The target was a cation transporter from Alphaproteobacteria, with the sequence: MPAIDTDLVMKLRPHLRISRHKQGRVRLRYKMAAISVLRQAQKAPDNQVFDTIAGVKKVEVSPLTFTLTVHYDPAVIRPEWWETLLAGSDSDARAVLERFQAA

The starting nanobody, numbered sequentially rather than by an antibody scheme, was: QVQLQESGGGLVQAGGSLRLSCAASGRTDSINAVGWFRQAPGKEREFVAAINWLLENTYDADSVKGRFAISRDNAKNTVYLQMNSLKPEDTAVYYCAASNRLRLGTRAERYDYWGQGTQVTVSS

Modelled complex:
């Protein structure tokens, strides 16, 4: 059973900010430090941090605008969880990740 | 809209080399990954190699590892597949494909734009 890489997500979150959020689609602005983290954590091509979360449909990137776009199923992932995951405390973020894994 | 055009295919003897090119045009600022796939008659389309712009990594299928190398030329919006030590089993139509996804994918459905393909034939 694939599990979310909690340590990787916790390393990424300081370098990601929500820039726009519509239900089912959250847009994140990233700092280049996030890219450095992702380069160090390279895994098989079909394994992505957010792609292993139940309810995440795909993750797209726009490098010219430093933007990631996460498409998700709001019936599976409650939209407010994104704010807690990326802007909340470390303990609240870890708690949200456990909810993702319980799905 | 992105358009992809493959070139460089042809007939080559076993042990020879070819370099395929994939030229991208249109809204190329939305491309983050380019992959090569191939399909031999009567077989399923299979992944060959891919390159990621942002993460700067490449990935090769085991069947071609050490023989094929994918690379890019930013100045020309072109991706290359250098194919060395060619074998008859490499005979196929080769397709390039593009995606704006963050990470490389080996599955065809992760690619949104496709070229029309170029034939590579490796004779004994």
């Amino acid at each position: 059973m694939p599990a979310i890489d909690t340590d990787l997500v916790m390393k990424l979150r300081p370098h990601l900010r929500i820039s726009r959020h519509k239900q089912g689609r959250v847009r994140l602005r990233y700092k280049m430090a996030a890219i450095s983290v992702l380069r160090q954590a390279q895994k098989a091509p079909d394994n992505q941090v957010f792609d292993t979360i139940a309810g995440v449909k795909k993750v797209e990137v726009s490098p010219l605008t430093f933007t990631l776009t996460v498409h998700y199923d709001p019936a599976v992932i409650r939209p407010e969880w994104w704010e807690t995951l990326l802007a909340g405390s470390d303990s609240d973020a870890r708690a949200v990740l456990e909810r993702f894994q319980a799905a | 809209q992105v358009q992809l055009q493959e070139s460089g295919g042809g007939l080559v003897q076993a042990g020879g080399s070819l370099r395929l090119s994939c030229a991208a045009s249109g809204r190329t600022d939305s491309i983050n990954a380019v992959g090569w796939f191939r399909q031999a008659p009567g077989k399923e389309r299979e992944f060959v190699a891919a390159i990621n712009w942002l993460l700067e990594n490449t990935y090769d299928a085991d069947s071609v590892k050490g023989r094929f190398a994918i690379s890019r030329d930013n100045a020309k919006n072109t991706v290359y597949l250098q194919m060395n030590s060619l074998k008859p089993e490499d005979t196929a139509v080769y397709y390039c494909a593009a995606s704006n996804r963050l990470r490389l994918g080996t599955r065809a459905e992760r690619y949104d734009y496709w070229g029309q393909g170029t034939q590579v034939t490796v004779s004994s």

All structures and binding effects described here were predicted by computation, and none was measured.

The predicted effect of p.Leu102Phe on binding was strongly unfavorable. In the starting nanobody, Leu102 of CDR3 lay against target Leu38, Val59 and Leu68 and shared a backbone hydrogen bond with Val59. The mutant could not be placed reliably on the target, leaving the cause unresolved.

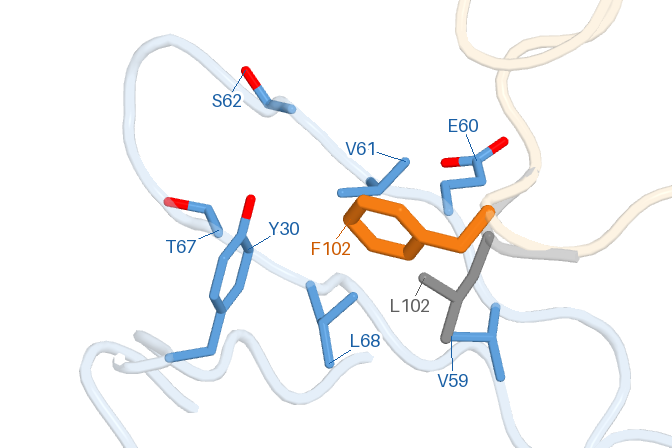
The p.Leu102Phe swap is overlaid on the earlier pose, with the old side chain gray, the new one orange, and target residues including Val59 and Leu68 blue. Each close-up shows one of several predicted models, with close polar atoms joined by dashes; the text goes by what most predictions agree on, which may be fewer bonds.

Against the running best, still the starting design, p.Leu54Pro/p.Leu102Phe likely lost heavily on binding. Leu54 of CDR2 had touched target Ile35 and hydrogen-bonded through its backbone to target Arg39. Proline restricts backbone shape, but no dependable pose emerged, and the phenylalanine swap alone had already been costly.

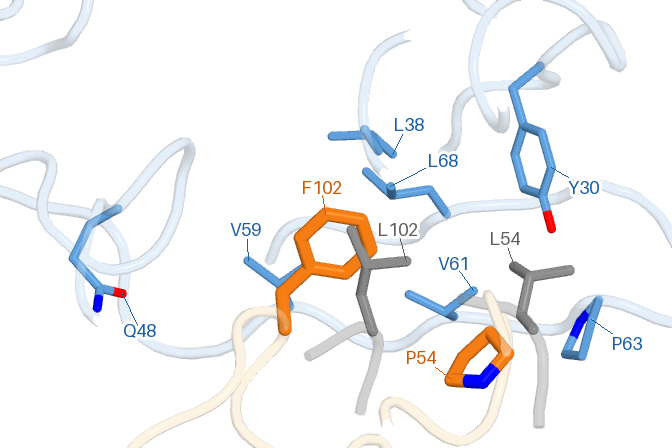
The p.Leu54Pro/p.Leu102Phe swaps appear with target Tyr30, Leu38, Val59 and Leu68.

Grafting p.Leu54Arg onto the running best greatly loosened its predicted grip. No trustworthy pose was found, though a charged side chain plausibly made a poor substitute for leucine beside the target's nonpolar Ile35.

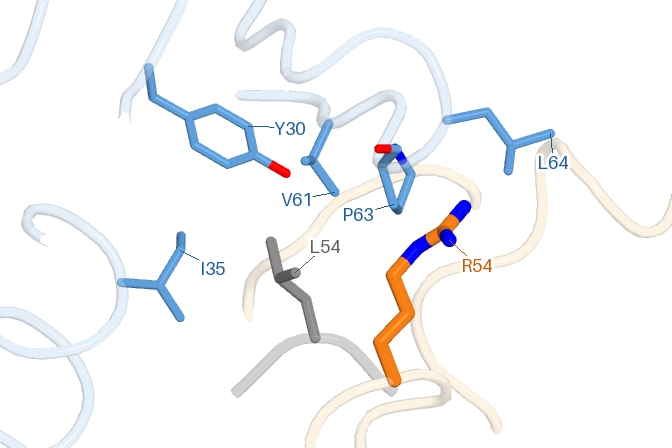
The p.Leu54Arg swap is overlaid on the earlier pose near target Tyr30 and Ile35.

The computed effect of p.Asn100Tyr/p.Arg110Thr on binding was unfavorable. In CDR3, Tyr100 preserved asparagine's contact with target Glu60 and its backbone hydrogen bond with target Val61. Thr110, however, gave up arginine's salt bridges to target Asp46 and Asp51. Lost charge pairing seemed the likelier cause, although neither swap was tested alone.

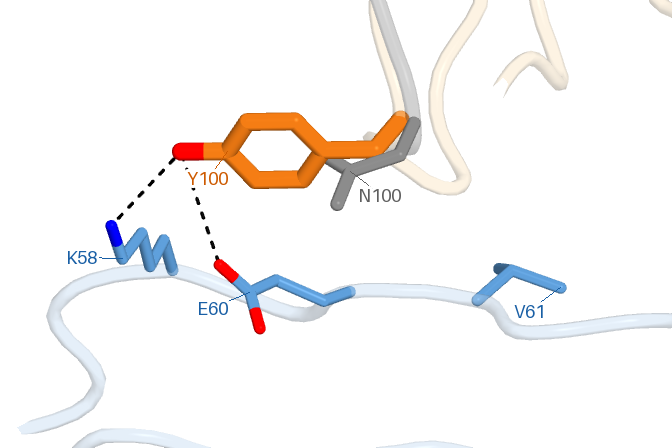
The p.Asn100Tyr swap appears with target Lys58, Glu60 and Val61.

Against the running best, p.Tyr59Gly likely won on binding, and it was carried forward. Tyr59 of CDR2 had rested on target Pro45, whereas glycine made no lasting contact. The contacts did not explain the gain.

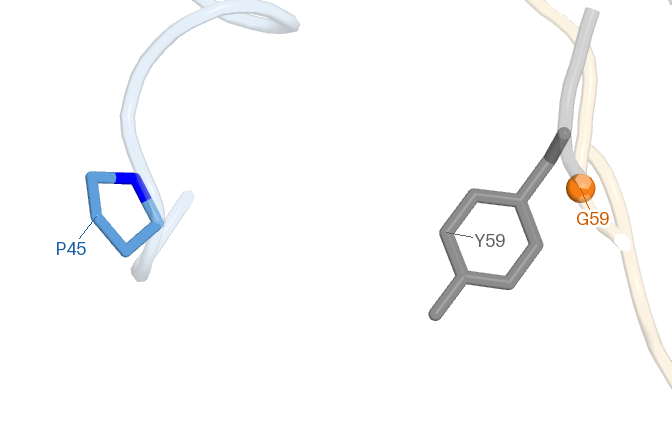
The p.Tyr59Gly swap is shown beside target Pro45.

Adding p.Arg101Trp left the modelled grip about unchanged, so the mutant was set aside. Both side chains at this CDR3 position lay against target Lys58. Replacing a positive charge near lysine with an aromatic ring brought no evident advantage.

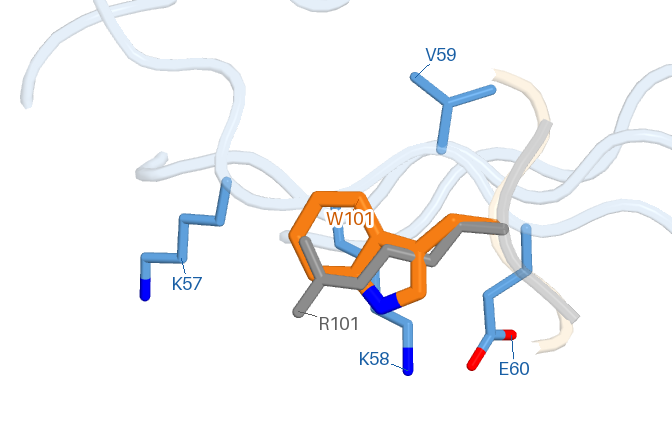
The p.Arg101Trp swap appears along target Lys57 to Glu60.

The predicted effect of p.Asp29Ser/p.Arg101Trp on binding was essentially null, and neither swap was kept. Ser29 of CDR1 met target Leu64 as aspartate had, suggesting that this contact needed no charge. Trp101 again met target Lys58, while the nanobody's Leu102 lost touch with target Leu38.

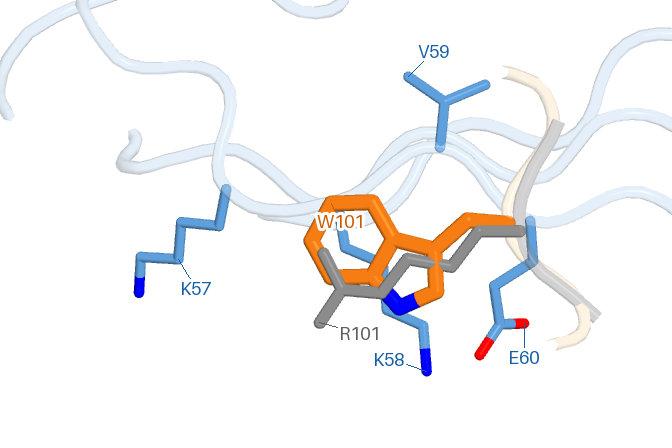
The p.Arg101Trp swap of this mutant is drawn with target Lys57, Lys58, Val59 and Glu60.

Against the running best, p.Ser30Phe likely tied on binding and was not retained. Ser30 of CDR1 had only grazed target Val61 and Pro63, and the larger ring found no stable partner, consistent with a position on the rim of the interface.

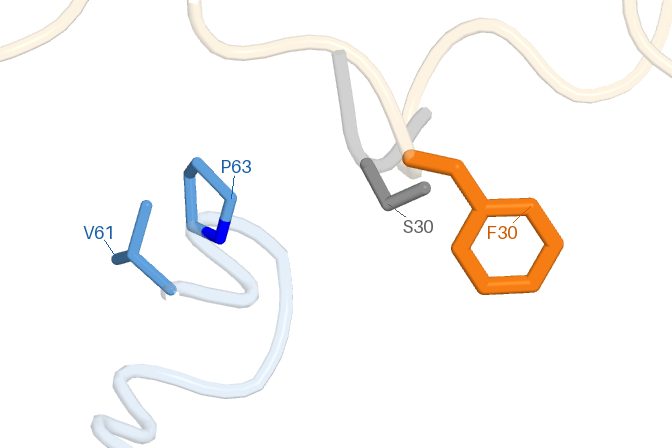
The p.Ser30Phe swap is shown with target Val61 and Pro63.

Grafting p.Arg101Trp/p.Leu102Phe/p.Ala108Glu onto the running best loosened its predicted grip. Trp101 and Phe102 kept their predecessors' partners, so the extra bulk reached no new target residues, and CDR3 position 108 made no steady contact before or after. The nanobody's Asn57 lost its hydrogen bond to target Gln42, which may have contributed, but no single swap could be blamed.

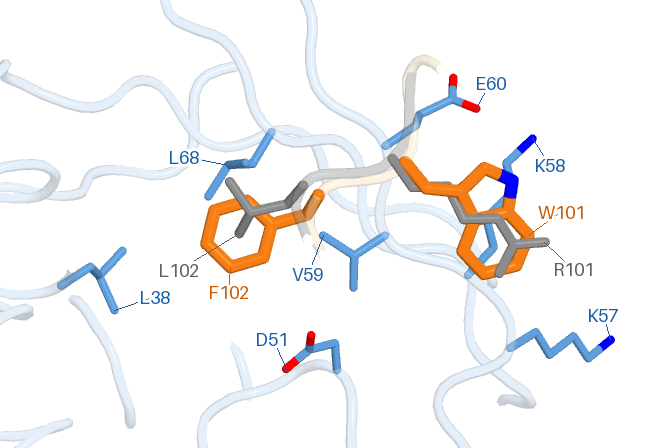
The p.Arg101Trp/p.Leu102Phe swaps appear with target Leu38, Lys58, Val59 and Leu68.

The computed effect of p.Asn100Gly on binding was strongly unfavorable. Asn100 had held CDR3 against a target strand, touching Glu60 and pairing backbones with Val61. The mutant had no reliable pose; perhaps glycine, lacking a side chain, made the loop too flexible to sustain that pairing.

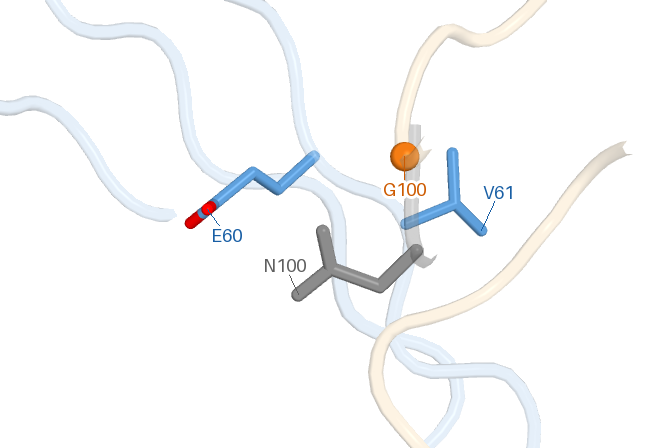
The p.Asn100Gly swap is drawn beside target Glu60 and Val61.

Against the running best, p.Leu102Phe/p.Arg103His likely won on binding, and both swaps were carried forward alongside Gly59. Phe102 retained leucine's contacts and also reached target Ile35, Phe50 and Val61, spanning a hydrophobic patch formed by helices and strands. Where Arg103 had touched target Asn47, His103 lay against target Gln48, Phe50 and Asp51 and hydrogen-bonded to the Phe50 backbone. Elsewhere in the nanobody, Leu54 gained contact with target Tyr30 and Leu104 formed a backbone hydrogen bond to target Gln48, while Leu55 parted from target Gln42. Because every earlier Phe102 mutant had fared worse, histidine probably helped the ring settle into the patch, although it was never tested alone.

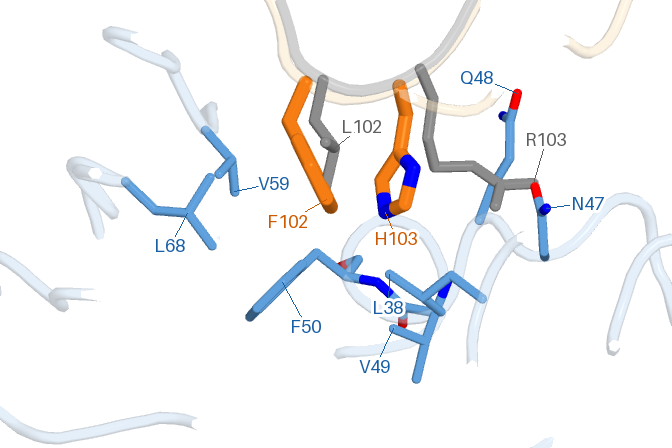
The p.Leu102Phe/p.Arg103His swaps appear with target Leu38, Gln48, Phe50, Val59 and Leu68.

Introducing p.Val34Met/p.Gly59Tyr/p.Arg101Trp improved the modelled grip, and this mutant became the running best. Met34 of CDR1, like valine, had no steady target contact; the restored Tyr59 returned to target Pro45; and Trp101 stayed on target Lys58. In CDR3, Leu104 traded its hydrogen bond to target Gln48 for one with the backbone of target Asp46. Thr106 gained contact with target Pro45 and a backbone hydrogen bond to Asp46, while His103 left target Asp51. A closer fit to this target loop may have explained the gain, but no swap could be credited individually.

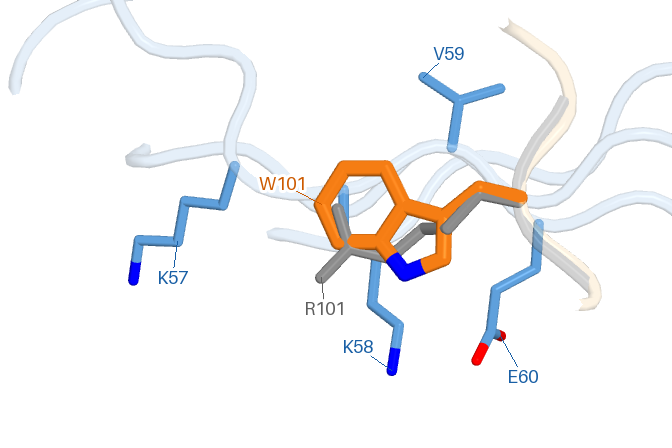
The p.Arg101Trp swap is shown against target Lys57 to Glu60.

The predicted effect of p.Tyr59Val on binding was roughly null, so tyrosine stayed. Valine also rested on target Pro45, suggesting that an aromatic ring was unnecessary there.

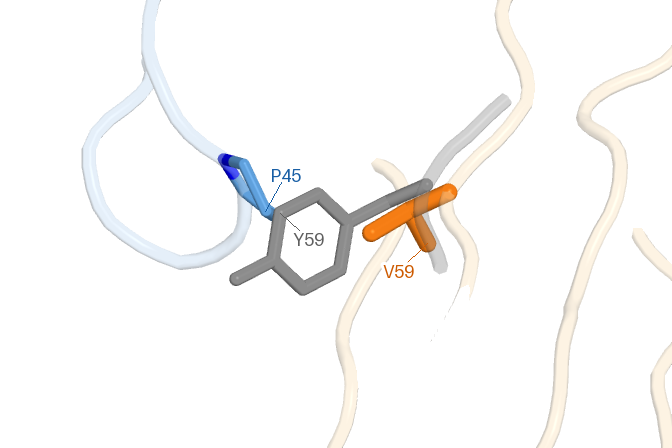
The p.Tyr59Val swap appears beside target Pro45.

Against the running best, p.Leu55Asp/p.Asn100Tyr/p.Trp101Arg likely lost on binding by a wide margin. Leu55 of CDR2 had covered target Ile35 and Leu38, while Asn100 and Trp101 had lined the target strand. No credible pose remained. A carboxylate facing nonpolar helix residues was a reasonable suspect, but its effect could not be separated from the other swaps.

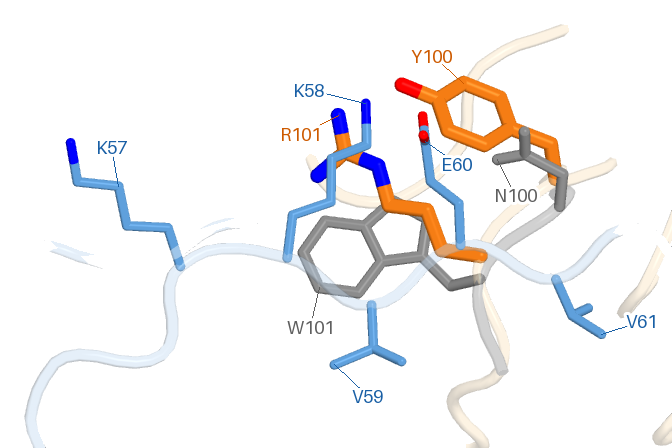
The p.Asn100Tyr/p.Trp101Arg swaps are overlaid on the earlier pose along target Lys57 to Val61.

Grafting p.Leu55Phe onto the running best loosened its predicted grip. The ring kept leucine's contacts with target Ile35 and Leu38 and also reached target Arg39. However, the nanobody's Glu56 lost its packing and salt bridge with that arginine, and Leu54 lost contact with target Tyr30. The added bulk apparently disrupted its neighbors' more useful interactions.

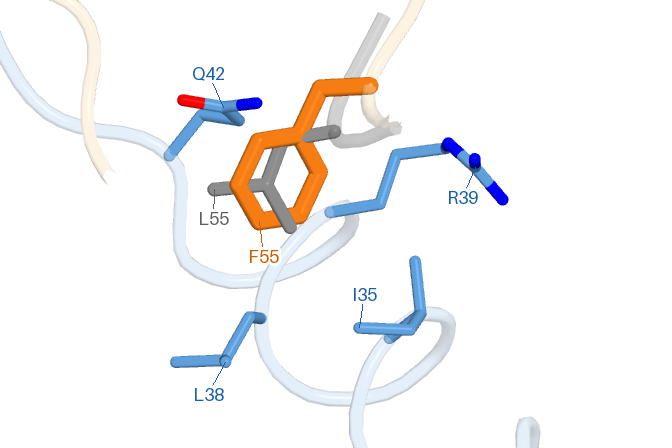
The p.Leu55Phe swap is drawn with target Ile35, Leu38, Arg39 and Gln42.

The computed effect of p.Asn32Lys/p.Leu54Phe/p.Glu56Ala on binding was strongly unfavorable. Asn32 of CDR1 had touched target Val61, Leu54 had lain against target Tyr30 and Ile35, and Glu56 had paired with target Arg39. Alanine could not form that salt bridge, and the larger lysine and phenylalanine might have crowded the interface, but without a dependable pose the cause remained uncertain.

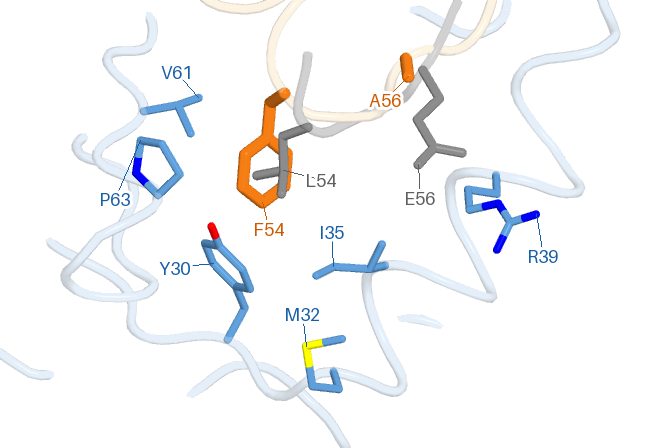
The p.Leu54Phe/p.Glu56Ala swaps appear with target Tyr30, Ile35 and Arg39.

The best design overall carried p.Val34Met/p.Arg101Trp/p.Leu102Phe/p.Arg103His, with position 59 back at tyrosine, and was predicted to bind far better than the starting nanobody. Its sequence was: QVQLQESGGGLVQAGGSLRLSCAASGRTDSINAMGWFRQAPGKEREFVAAINWLLENTYDADSVKGRFAISRDNAKNTVYLQMNSLKPEDTAVYYCAASNWFHLGTRAERYDYWGQGTQVTVSS

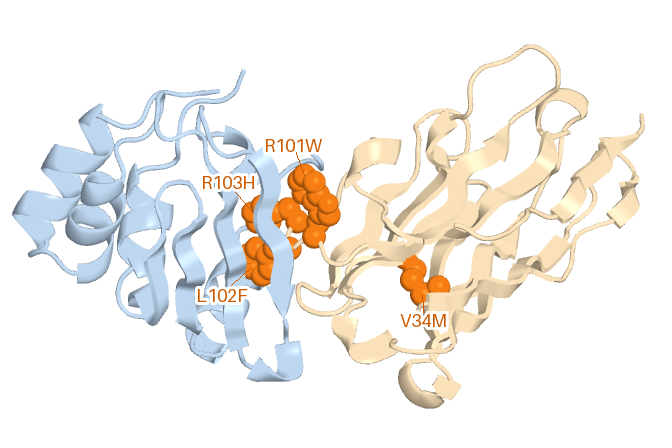
The whole final complex shows the target in pale blue and the nanobody in pale orange, with side chains differing from the start as orange spheres.

The predictions favored a binder whose CDR3 paired backbones with target Val59 and Val61 through positions 102 and 100, with asparagine retained at 100. Phenylalanine at 102 suited the adjoining hydrophobic patch, but only in designs that also had histidine at 103. Farther along CDR3, the favored design hydrogen-bonded to target Asp46 through Leu104 and Thr106, and offered a positive Arg110 to target Asp46 and Asp51. In CDR2, it set leucines at 54 and 55 against the nonpolar face of a target helix, an acidic Glu56 opposite target Arg39, and a polar Asn57 opposite target Gln42.

Binder positions 29, 30, 59 and 101 tolerated the alternatives tried. The predictions disfavored arginine at 54, phenylalanine at 55, glycine at 100, and phenylalanine at 102 while arginine remained at 103. Less certainly, because the evidence came from combined swaps, they also argued against an acid at 55 and against removing the charges at 56 and 110.